# Editing a minibinder against a LysR substrate-binding domain

Target, a LysR substrate-binding domain-containing protein from Hyphomicrobiales: MCGARVMPPPGRAKGYCDGIAARIGSIRIVVCGSPSYLEARGRPQHLADLADHDCVTIDDRVSPSIWRFVRGGRAKIAPIKSRLCVNTSEAAVLAAIAGAGLTRVMSYKMDAAKQAGTLAIVLDNFEPEPLPVHIVYSPRKPVPMKLRAFVNWMTPRLKTRLALD

Starting design, a 79-residue minibinder: MNEFGDIEFIFKNDRELFFDVMREFLKEAKKQPISPERRKELEELRDALKILIKMTENPEFRKEVEIFVEQIEKLINKN

This is the structural model for those sequences.
């Protein structure tokens, strides 16, 4: 069961990462909005500008309610105004496409909309460190041949999905 | 202890990427009649996912993978 490992744990013992890893790529956490929204409300250039924007937030019990950014190597929390709260990143992307506001999602969730021109990324200079993605599985026992074949089948597909970023 | 001992796969922070890839693959597989080569690919995929179901300790992940197995079996059983 190779998984997308978003970030290696710092300082973890070898046993924590004792599986075979395949580097897939990385995932950015991006802020985006529709071109029509940005034309009407302006493109934010600094984190403080978010106070003047409407945001679509996600409450899926996993996503942080606080939008964290990096400026000059330091963590920053931006002032956001939640206009709409949804329960999935897919719903947030659709709402942003419809012009409801800015949203913050993992990059692969919006890459098709970016390529179609229905969403544009903003504040990219303030993005936190991209999250590395790996496939990891334990080598404590020989990996079954069928599962190794599945990992080999899945790896290029995951890489292709992330390359659309 | 599962039948694979200490083998452990980690999907961390974003199992949705895996699910997105699987959903797209199955969407494409539904568009055309299944060739003998595609049938073999689907059978091997189904078998591997059944192994993954046995290995995982995460019940939510198991349920999602079971849905993919069901979809694959429906495709295999079509004329």
């Amino acid at each position: 069961m190779c998984g997308a490992r978003v970030m290696p744990p710092p300082g973890r013992a070898k046993g924590y990462c004792d599986g075979i890893a395949a580097r897939i790529g990385s995932i950015r956490i991006v802020v985006c909005g529709s071109p029509s929204y940005l034309e009407a409300r302006g493109r934010p250039q600094h984190l403080a500008d978010l106070a003047d924007h409407d945001c679509v937030t996600i409450d899926d019990r996993v996503s942080p309610s606080i939008w964290r950014f990096v400026r000059g190597g330091r963590a920053k929390i931006a002032p956001i105004k939640s206009r709409l709260c949804v329960n999935t990143s897919e719903a947030a992307v659709l709402a942003a496409i419809a012009g409801a506001g800015l949203t913050r999602v993992m990059s692969y969730k919006m890459d098709a909309a970016k390529q179609a021109g229905t969403l544009a990324i903003v504040l990219d200079n303030f993005e936190p460190e991209p999250l590395p993605v790996h496939i990891v599985y334990s080598p404590r026992k020989p990996v079954p041949m069928k599962l190794r074949a599945f990992v080999n089948w899945m790896t290029p597909r995951l890489k292709t999905r992330l390359a659309l970023d | 202890m599962n039948e694979f001992g200490d083998i452990e796969f980690i999907f961390k922070n974003d199992r949705e990427l895996f699910f997105d890839v699987m959903r797209e693959f199955l969407k494409e597989a539904k568009k055309q009649p299944i060739s003998p080569e595609r049938r073999k690919e689907l059978e091997e995929l189904r078998d591997a996912l059944k192994i993954l179901i046995k290995m995982t300790e995460n019940p939510e992940f198991r349920k999602e993978v079971e849905i993919f197995v069901e979809q694959i079996e429906k495709l295999i059983n079509k004329n």

The site combines a target strand around V136, the loop from S138 to P144, and a largely hydrophobic helical face bearing L147, F150, W153, M154 and L158. Target Y108 and the charged K109, K146, R157 and R161 flank it. The binder lays a short strand beside the target's and covers the helical face with its first two helices.

All structures and effects here are computed, with predicted complexes assessed at the interface, and none is measured. Each variant is compared with the reference, the best design up to that point.

## L45I

L45I is expected to enhance affinity and becomes the reference. Both side chains, in binder helix 2, rest against target F150 and W153. The binder repositions, bringing its M22 to F150 and its I7 to target L147, while its E41 loses a salt bridge to target R157 and its I51 leaves target K146. Isoleucine branches closer to the backbone, which may seat the helix better against the aromatic rings.

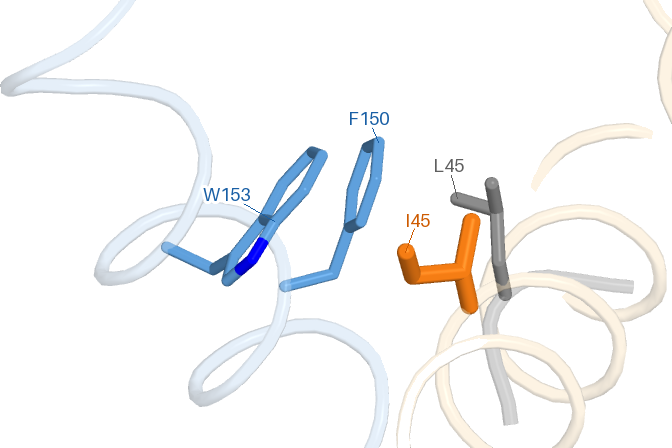
L45I beside target F150 and W153, with the old side chain gray, the new one orange and target residues blue. Dashes in these pictures mark polar contacts in a single prediction; the text follows the consensus of the predictions, so the two can differ.

## M22Y/E41L

M22Y/E41L is strongly disfavored by the calculation, and no reliable complex emerges. In the reference, M22 in helix 1 lies against target F150, W153 and M154, and E41 in helix 2 hydrogen-bonds to W153. Leucine cannot make that bond, and tyrosine is bulkier and stiffer than methionine, but neither edit can be singled out.

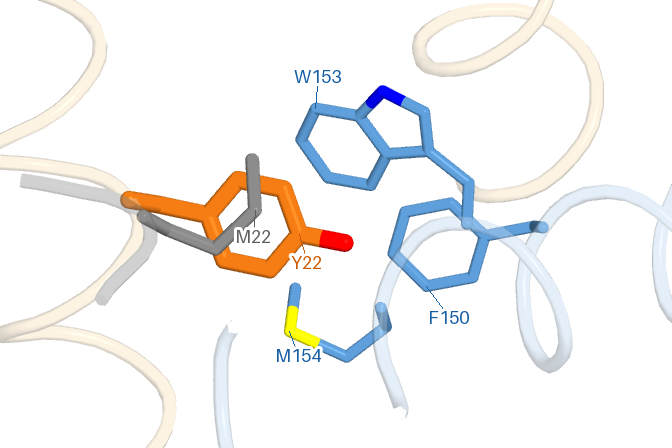
M22Y near target F150, W153 and M154, with the variant superimposed on the earlier design's pose.

## F4I/F18Y

F4I/F18Y is predicted to diminish binding. In the binder's N-terminal loop, F4 only grazes the target between Y137 and P142, and isoleucine grazes Y137 alone. Position 18 in helix 1 still meets target F150 and M154 as the binder moves. Placing a hydroxyl in that nonpolar patch is a plausible cost, though the pair leaves this unproven.

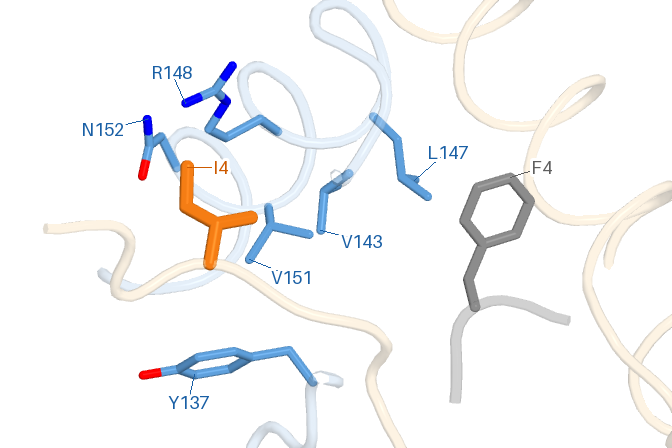
F4I with target Y137, V143, L147, R148, V151 and N152, the old binder superimposed on the new pose.

## K12H/E16A

K12H/E16A gives a predicted loss. Histidine in the binder strand reaches target L131, where lysine had no stable partner. Alanine in helix 1 gives up the salt bridge and packing between E16 and target K109, and only skims target Y108. That loss may outweigh the new contact, but the binding geometry also changes, so the cause is uncertain.

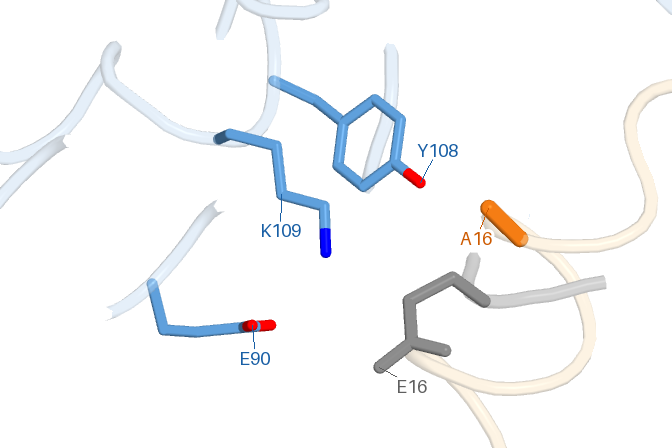
E16A with target E90, Y108 and K109.

## L49I

L49I is predicted to be neutral, so the reference stays. Either residue in helix 2 contacts target F150. As the binder adjusts, its I51 regains target K146 and its E16 loses packing against target K109. The two hydrophobic isomers appear interchangeable here.

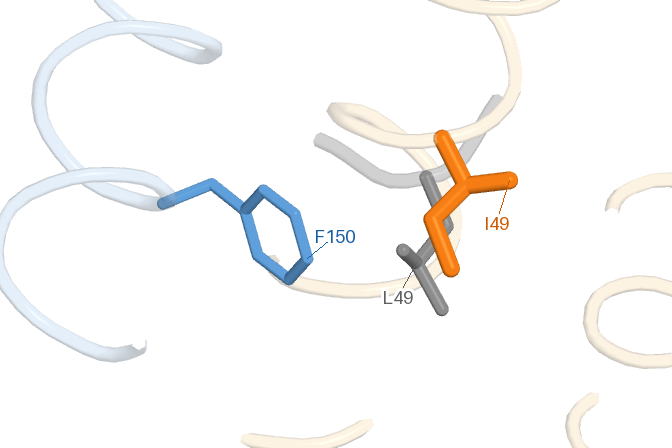
L49I beside target F150.

## K12R

The calculation shows no preference for K12R. Neither residue holds a lasting target contact from this strand position, and the positive charge is preserved. Small gains and losses elsewhere accompany a change in pose.

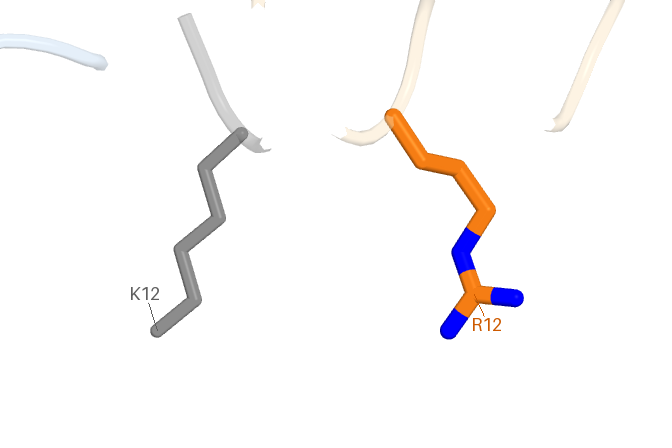
K12R, with the old binder superimposed on the new pose and no target residue close enough to draw.

## E8P/R46L

E8P/R46L is predicted to boost binding, and both edits enter the reference. E8, in the loop before the binder strand, had only glancing contact with target H134 to V136. Proline forms a backbone hydrogen bond with target S138 and nestles against target V143 and L147. The binder resettles, and its F4 picks up target V136 and S138.

Proline offers a nonpolar ring and a restrained backbone, which may suit the entry to the strand. Position 46 in helix 2 has no consistent target contact as either residue, so the contacts point toward P8, although no variant separates the two edits.

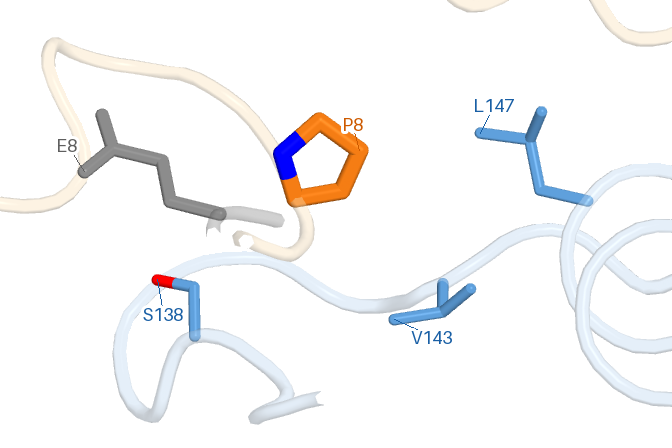
E8P with target S138, V143 and L147, the old binder superimposed on the new pose.

## K12R

On the updated reference, K12R is again predicted to be neutral. Position 12 now makes a backbone hydrogen bond to target H134, which arginine preserves while trading side-chain contact with H134 for target V136. A main-chain bond can survive a side-chain swap, which may explain the tolerance.

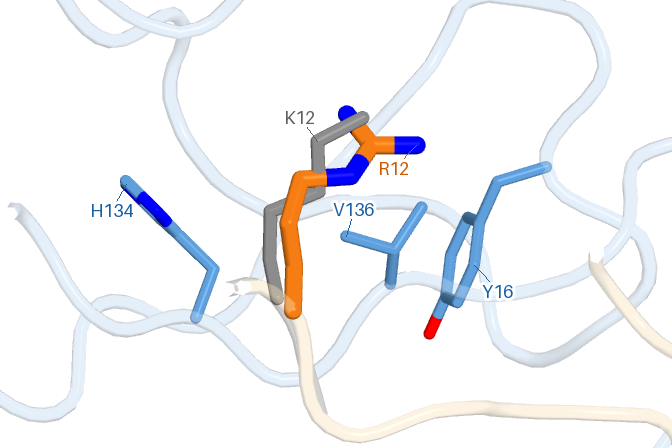
K12R with target Y16, H134 and V136.

## I10P/L49R

I10P/L49R is expected to reduce affinity sharply, and the calculation finds no convincing bound arrangement. Binder I10 had paired through its backbone with target V136, and L49 had lain against target F150. Proline lacks an amide hydrogen and tends to disrupt strand pairing, while arginine brings charge to a hydrophobic surface. Either could contribute.

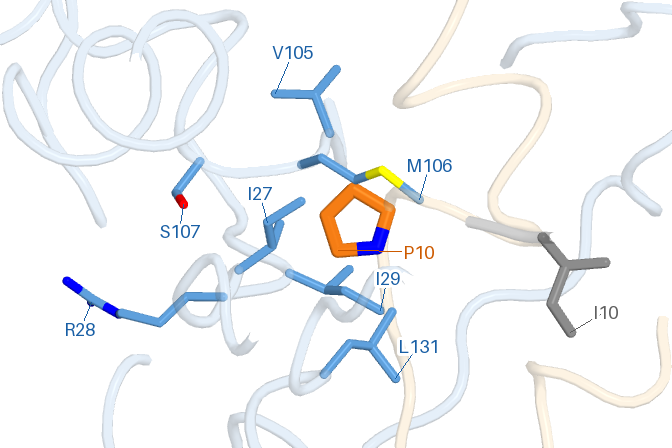
I10P with target I27, R28, I29, V105, M106, S107 and L131, the variant superimposed on the earlier design's pose.

## K12M/L49E

K12M/L49E is predicted to be deleterious. Position 12 loses both its backbone bond and its packing with target H134, and binder F4 leaves target V136, Y137 and S138 as the binder moves. Glutamate at 49 still touches target F150 but puts a carboxylate beside a nonpolar ring. Looser strand pairing and a poorly accommodated charge are both possible causes.

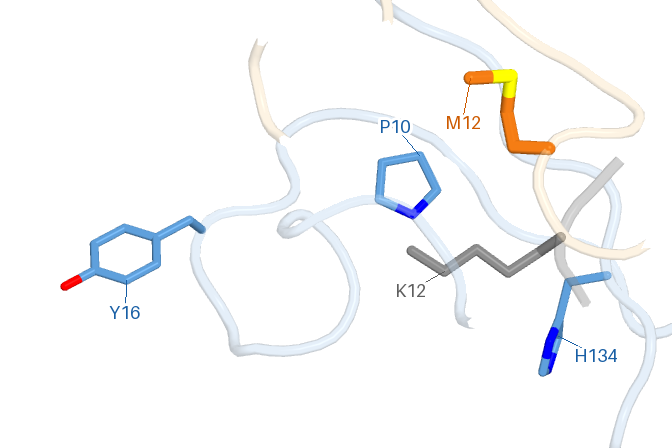
K12M with target P10, Y16 and H134.

## F25L

F25L is disfavored by the calculation. Leucine in helix 1 still reaches target W153, but presumably covers the indole less well than a broad aromatic ring. Binder F11 also loses target L158, and the salt bridge to target R161 passes from binder E24 to D20. As a lone edit, this argues directly for phenylalanine over leucine.

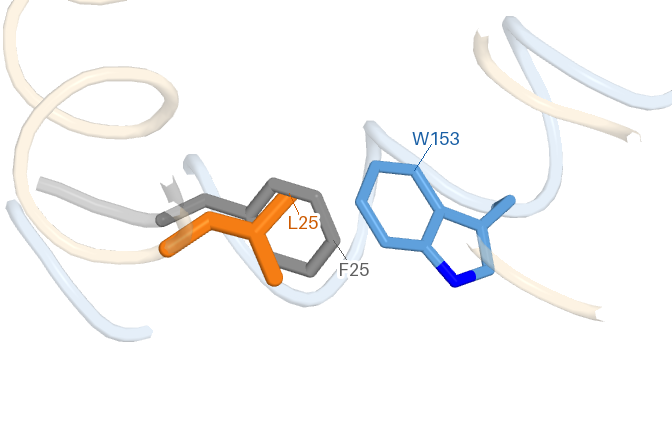
F25L beside target W153.

## D14G/E64Q

D14G/E64Q yields a predicted gain and is carried forward as the reference. D14, in the loop between the binder strand and helix 1, sat against target I27, M106 and Y108, whereas glycine merely brushes target V133. Binder P8 adds contact with target K141, and binder E16 recovers packing against target K109.

Removing a carboxylate from largely nonpolar surroundings may spare the cost of stripping away its water, and glycine may ease the turn. Position 64 in helix 3 makes no stable target contact either way, though an indirect contribution cannot be excluded.

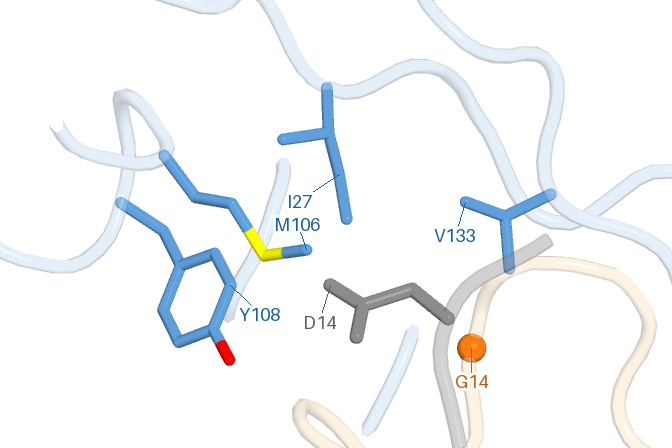
D14G with target I27, M106, Y108 and V133.

## M22Y/L49S

M22Y/L49S is expected to leave affinity about unchanged. Tyrosine keeps methionine's contacts with target F150 and M154. Serine withdraws from F150, while binder L52 gains contact with it.

Tyrosine at 22 can therefore be accommodated, which casts suspicion on E41L in the earlier pair. However, the small serine may be making room for the ring, and the reference has changed since then.

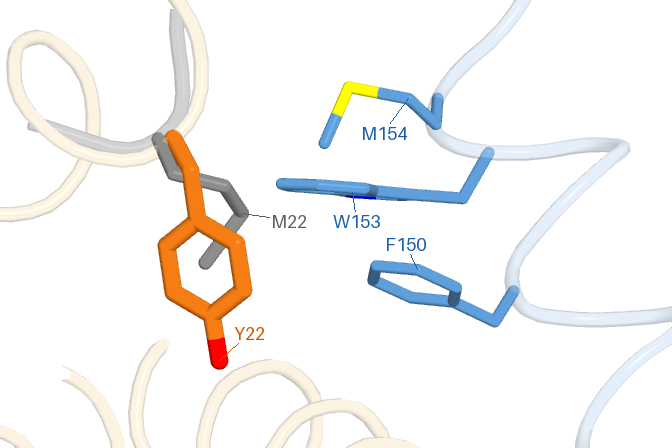
M22Y with target F150, W153 and M154.

## I10F/L17I

I10F/L17I brings neither a predicted gain nor a loss. Phenylalanine keeps the strand's backbone bond to target V136 and adds side-chain contact there. Isoleucine in helix 1 retains the backbone hydrogen bond to target Y108 and the packing against target Y108, L158, R161 and L162. Both positions seem to accept another hydrophobe that preserves these interactions.

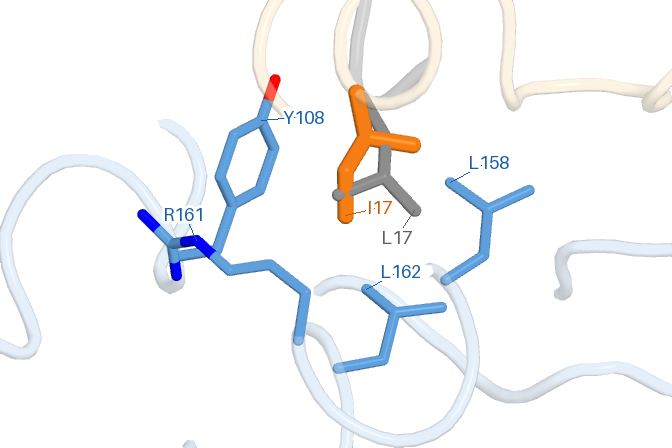
L17I with target Y108, L158, R161 and L162.

## K12Y/E16Q

K12Y/E16Q is predicted to be neutral. Tyrosine maintains the backbone bond and packing with target H134, exchanging target Y16 for target R5. Glutamine forfeits the salt bridge to target K109. Unless tyrosine compensates, that bridge is dispensable here, so its loss alone may not explain the earlier K12H/E16A result.

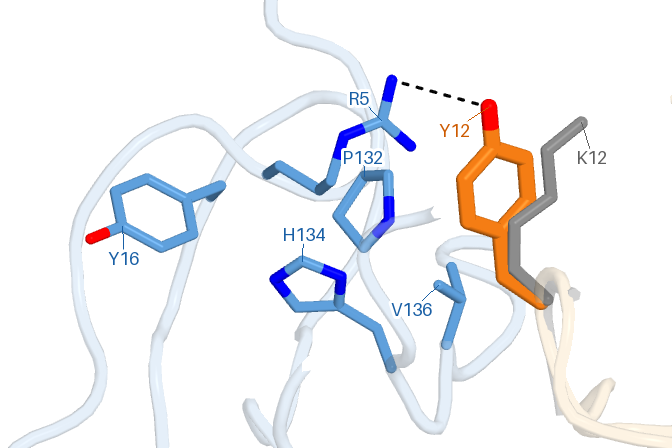
K12Y with target R5, Y16, P132, H134 and V136.

## I51V

I51V makes no appreciable difference to predicted binding. The shorter side chain in helix 2 keeps target L147 and lets go of target K146, suggesting that the K146 contact adds little.

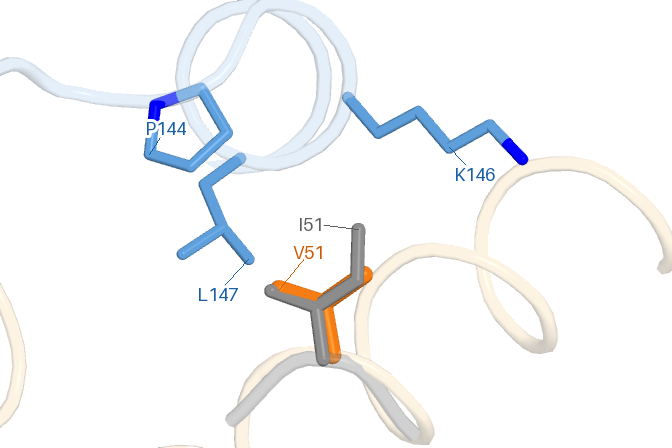
I51V with target P144, K146 and L147.

## F4Y/I7D

F4Y/I7D is neither favored nor disfavored by the calculation. Tyrosine gives up the contacts of F4 with target V136, Y137 and S138, and loop position 7 remains marginal near target K141. Binder P8 loses target K141 and V143, while binder M55 gains a backbone hydrogen bond to K141 and contact with target P144. These changes may offset one another.

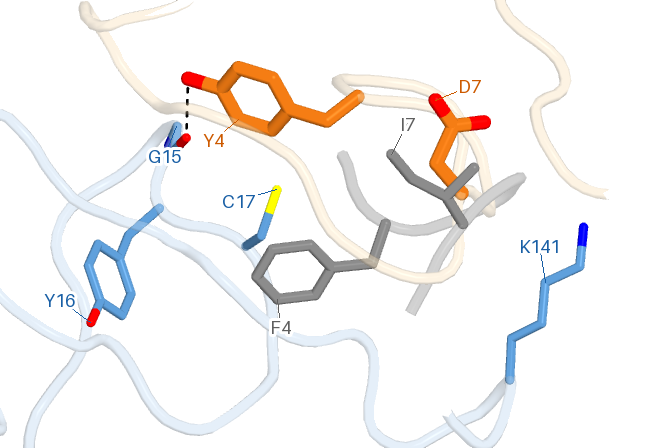
F4Y and I7D with target G15, Y16, C17 and K141, the old binder superimposed on the new pose.

## E3M/F4L

E3M/F4L also leaves predicted affinity essentially where it was. Binder E3 only skimmed target Y16, and neither new residue settles against the target. The F4 contacts again disappear without evident cost, suggesting that this end of the loop contributes little.

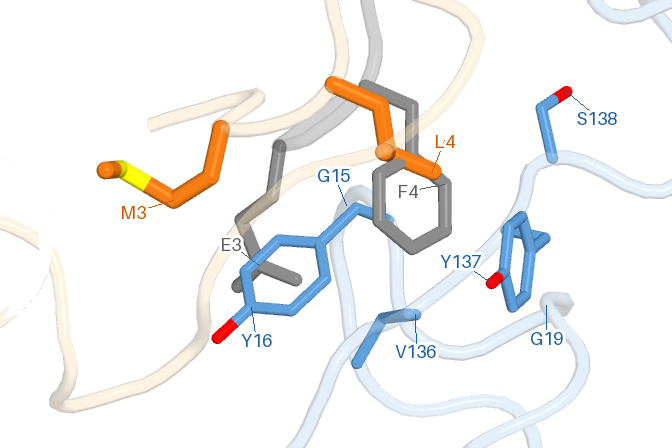
F4L and E3M with target G15, Y16, G19, V136, Y137 and S138.

## The resulting design

The best design carries E8P/D14G/L45I/R46L/E64Q. It is predicted to bind far better than the start, and its interface is modelled with confidence.

Final sequence: MNEFGDIPFIFKNGRELFFDVMREFLKEAKKQPISPERRKELEEILDALKILIKMTENPEFRKQVEIFVEQIEKLINKN

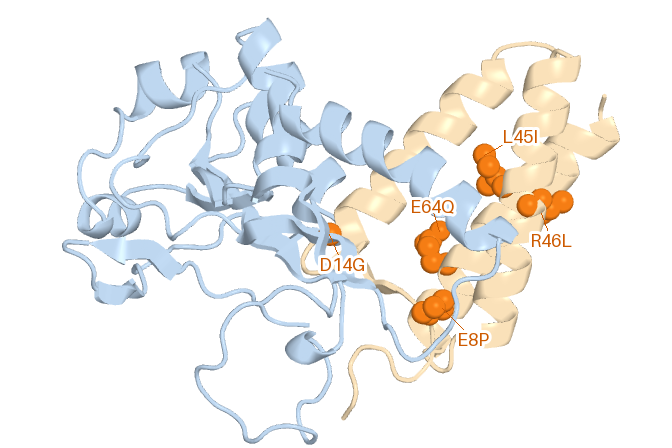
The final complex, with the target pale blue, the binder pale orange and side chains that differ from the start as orange spheres.

## What this target wants

The predictions favor a binder that pairs with the target strand and covers the adjacent helix with nonpolar side chains. Binder positions 8, 10 and 12 make backbone bonds to target S138, V136 and H134. Position 10 accepts isoleucine or phenylalanine, and position 12 accepts lysine, arginine or tyrosine. Proline at 8, against target V143 and L147, and glycine at 14 are favored, although each arrived with a second edit.

On the helical face, the calculation prefers isoleucine to leucine at binder 45, against target F150 and W153, and phenylalanine to leucine at binder 25, against W153. Binder F9, F11, L17, F18, V21 and M22 fill out the modelled hydrophobic core. At the rim, binder E16, D20, E24, E41 and D47 complement target K109, R161, R157 and K146, though the E16 charge appears expendable. Binder positions 3, 4, 7 and 51 look tolerant.

The predictions argue against proline within the strand at 10, charge at 49, tyrosine at 18 and leucine in place of E41, which hydrogen-bonds to target W153. They also caution against histidine or methionine at 12 and alanine at 16. Each of these appeared only in a disfavored pair, so its individual cost remains uncertain.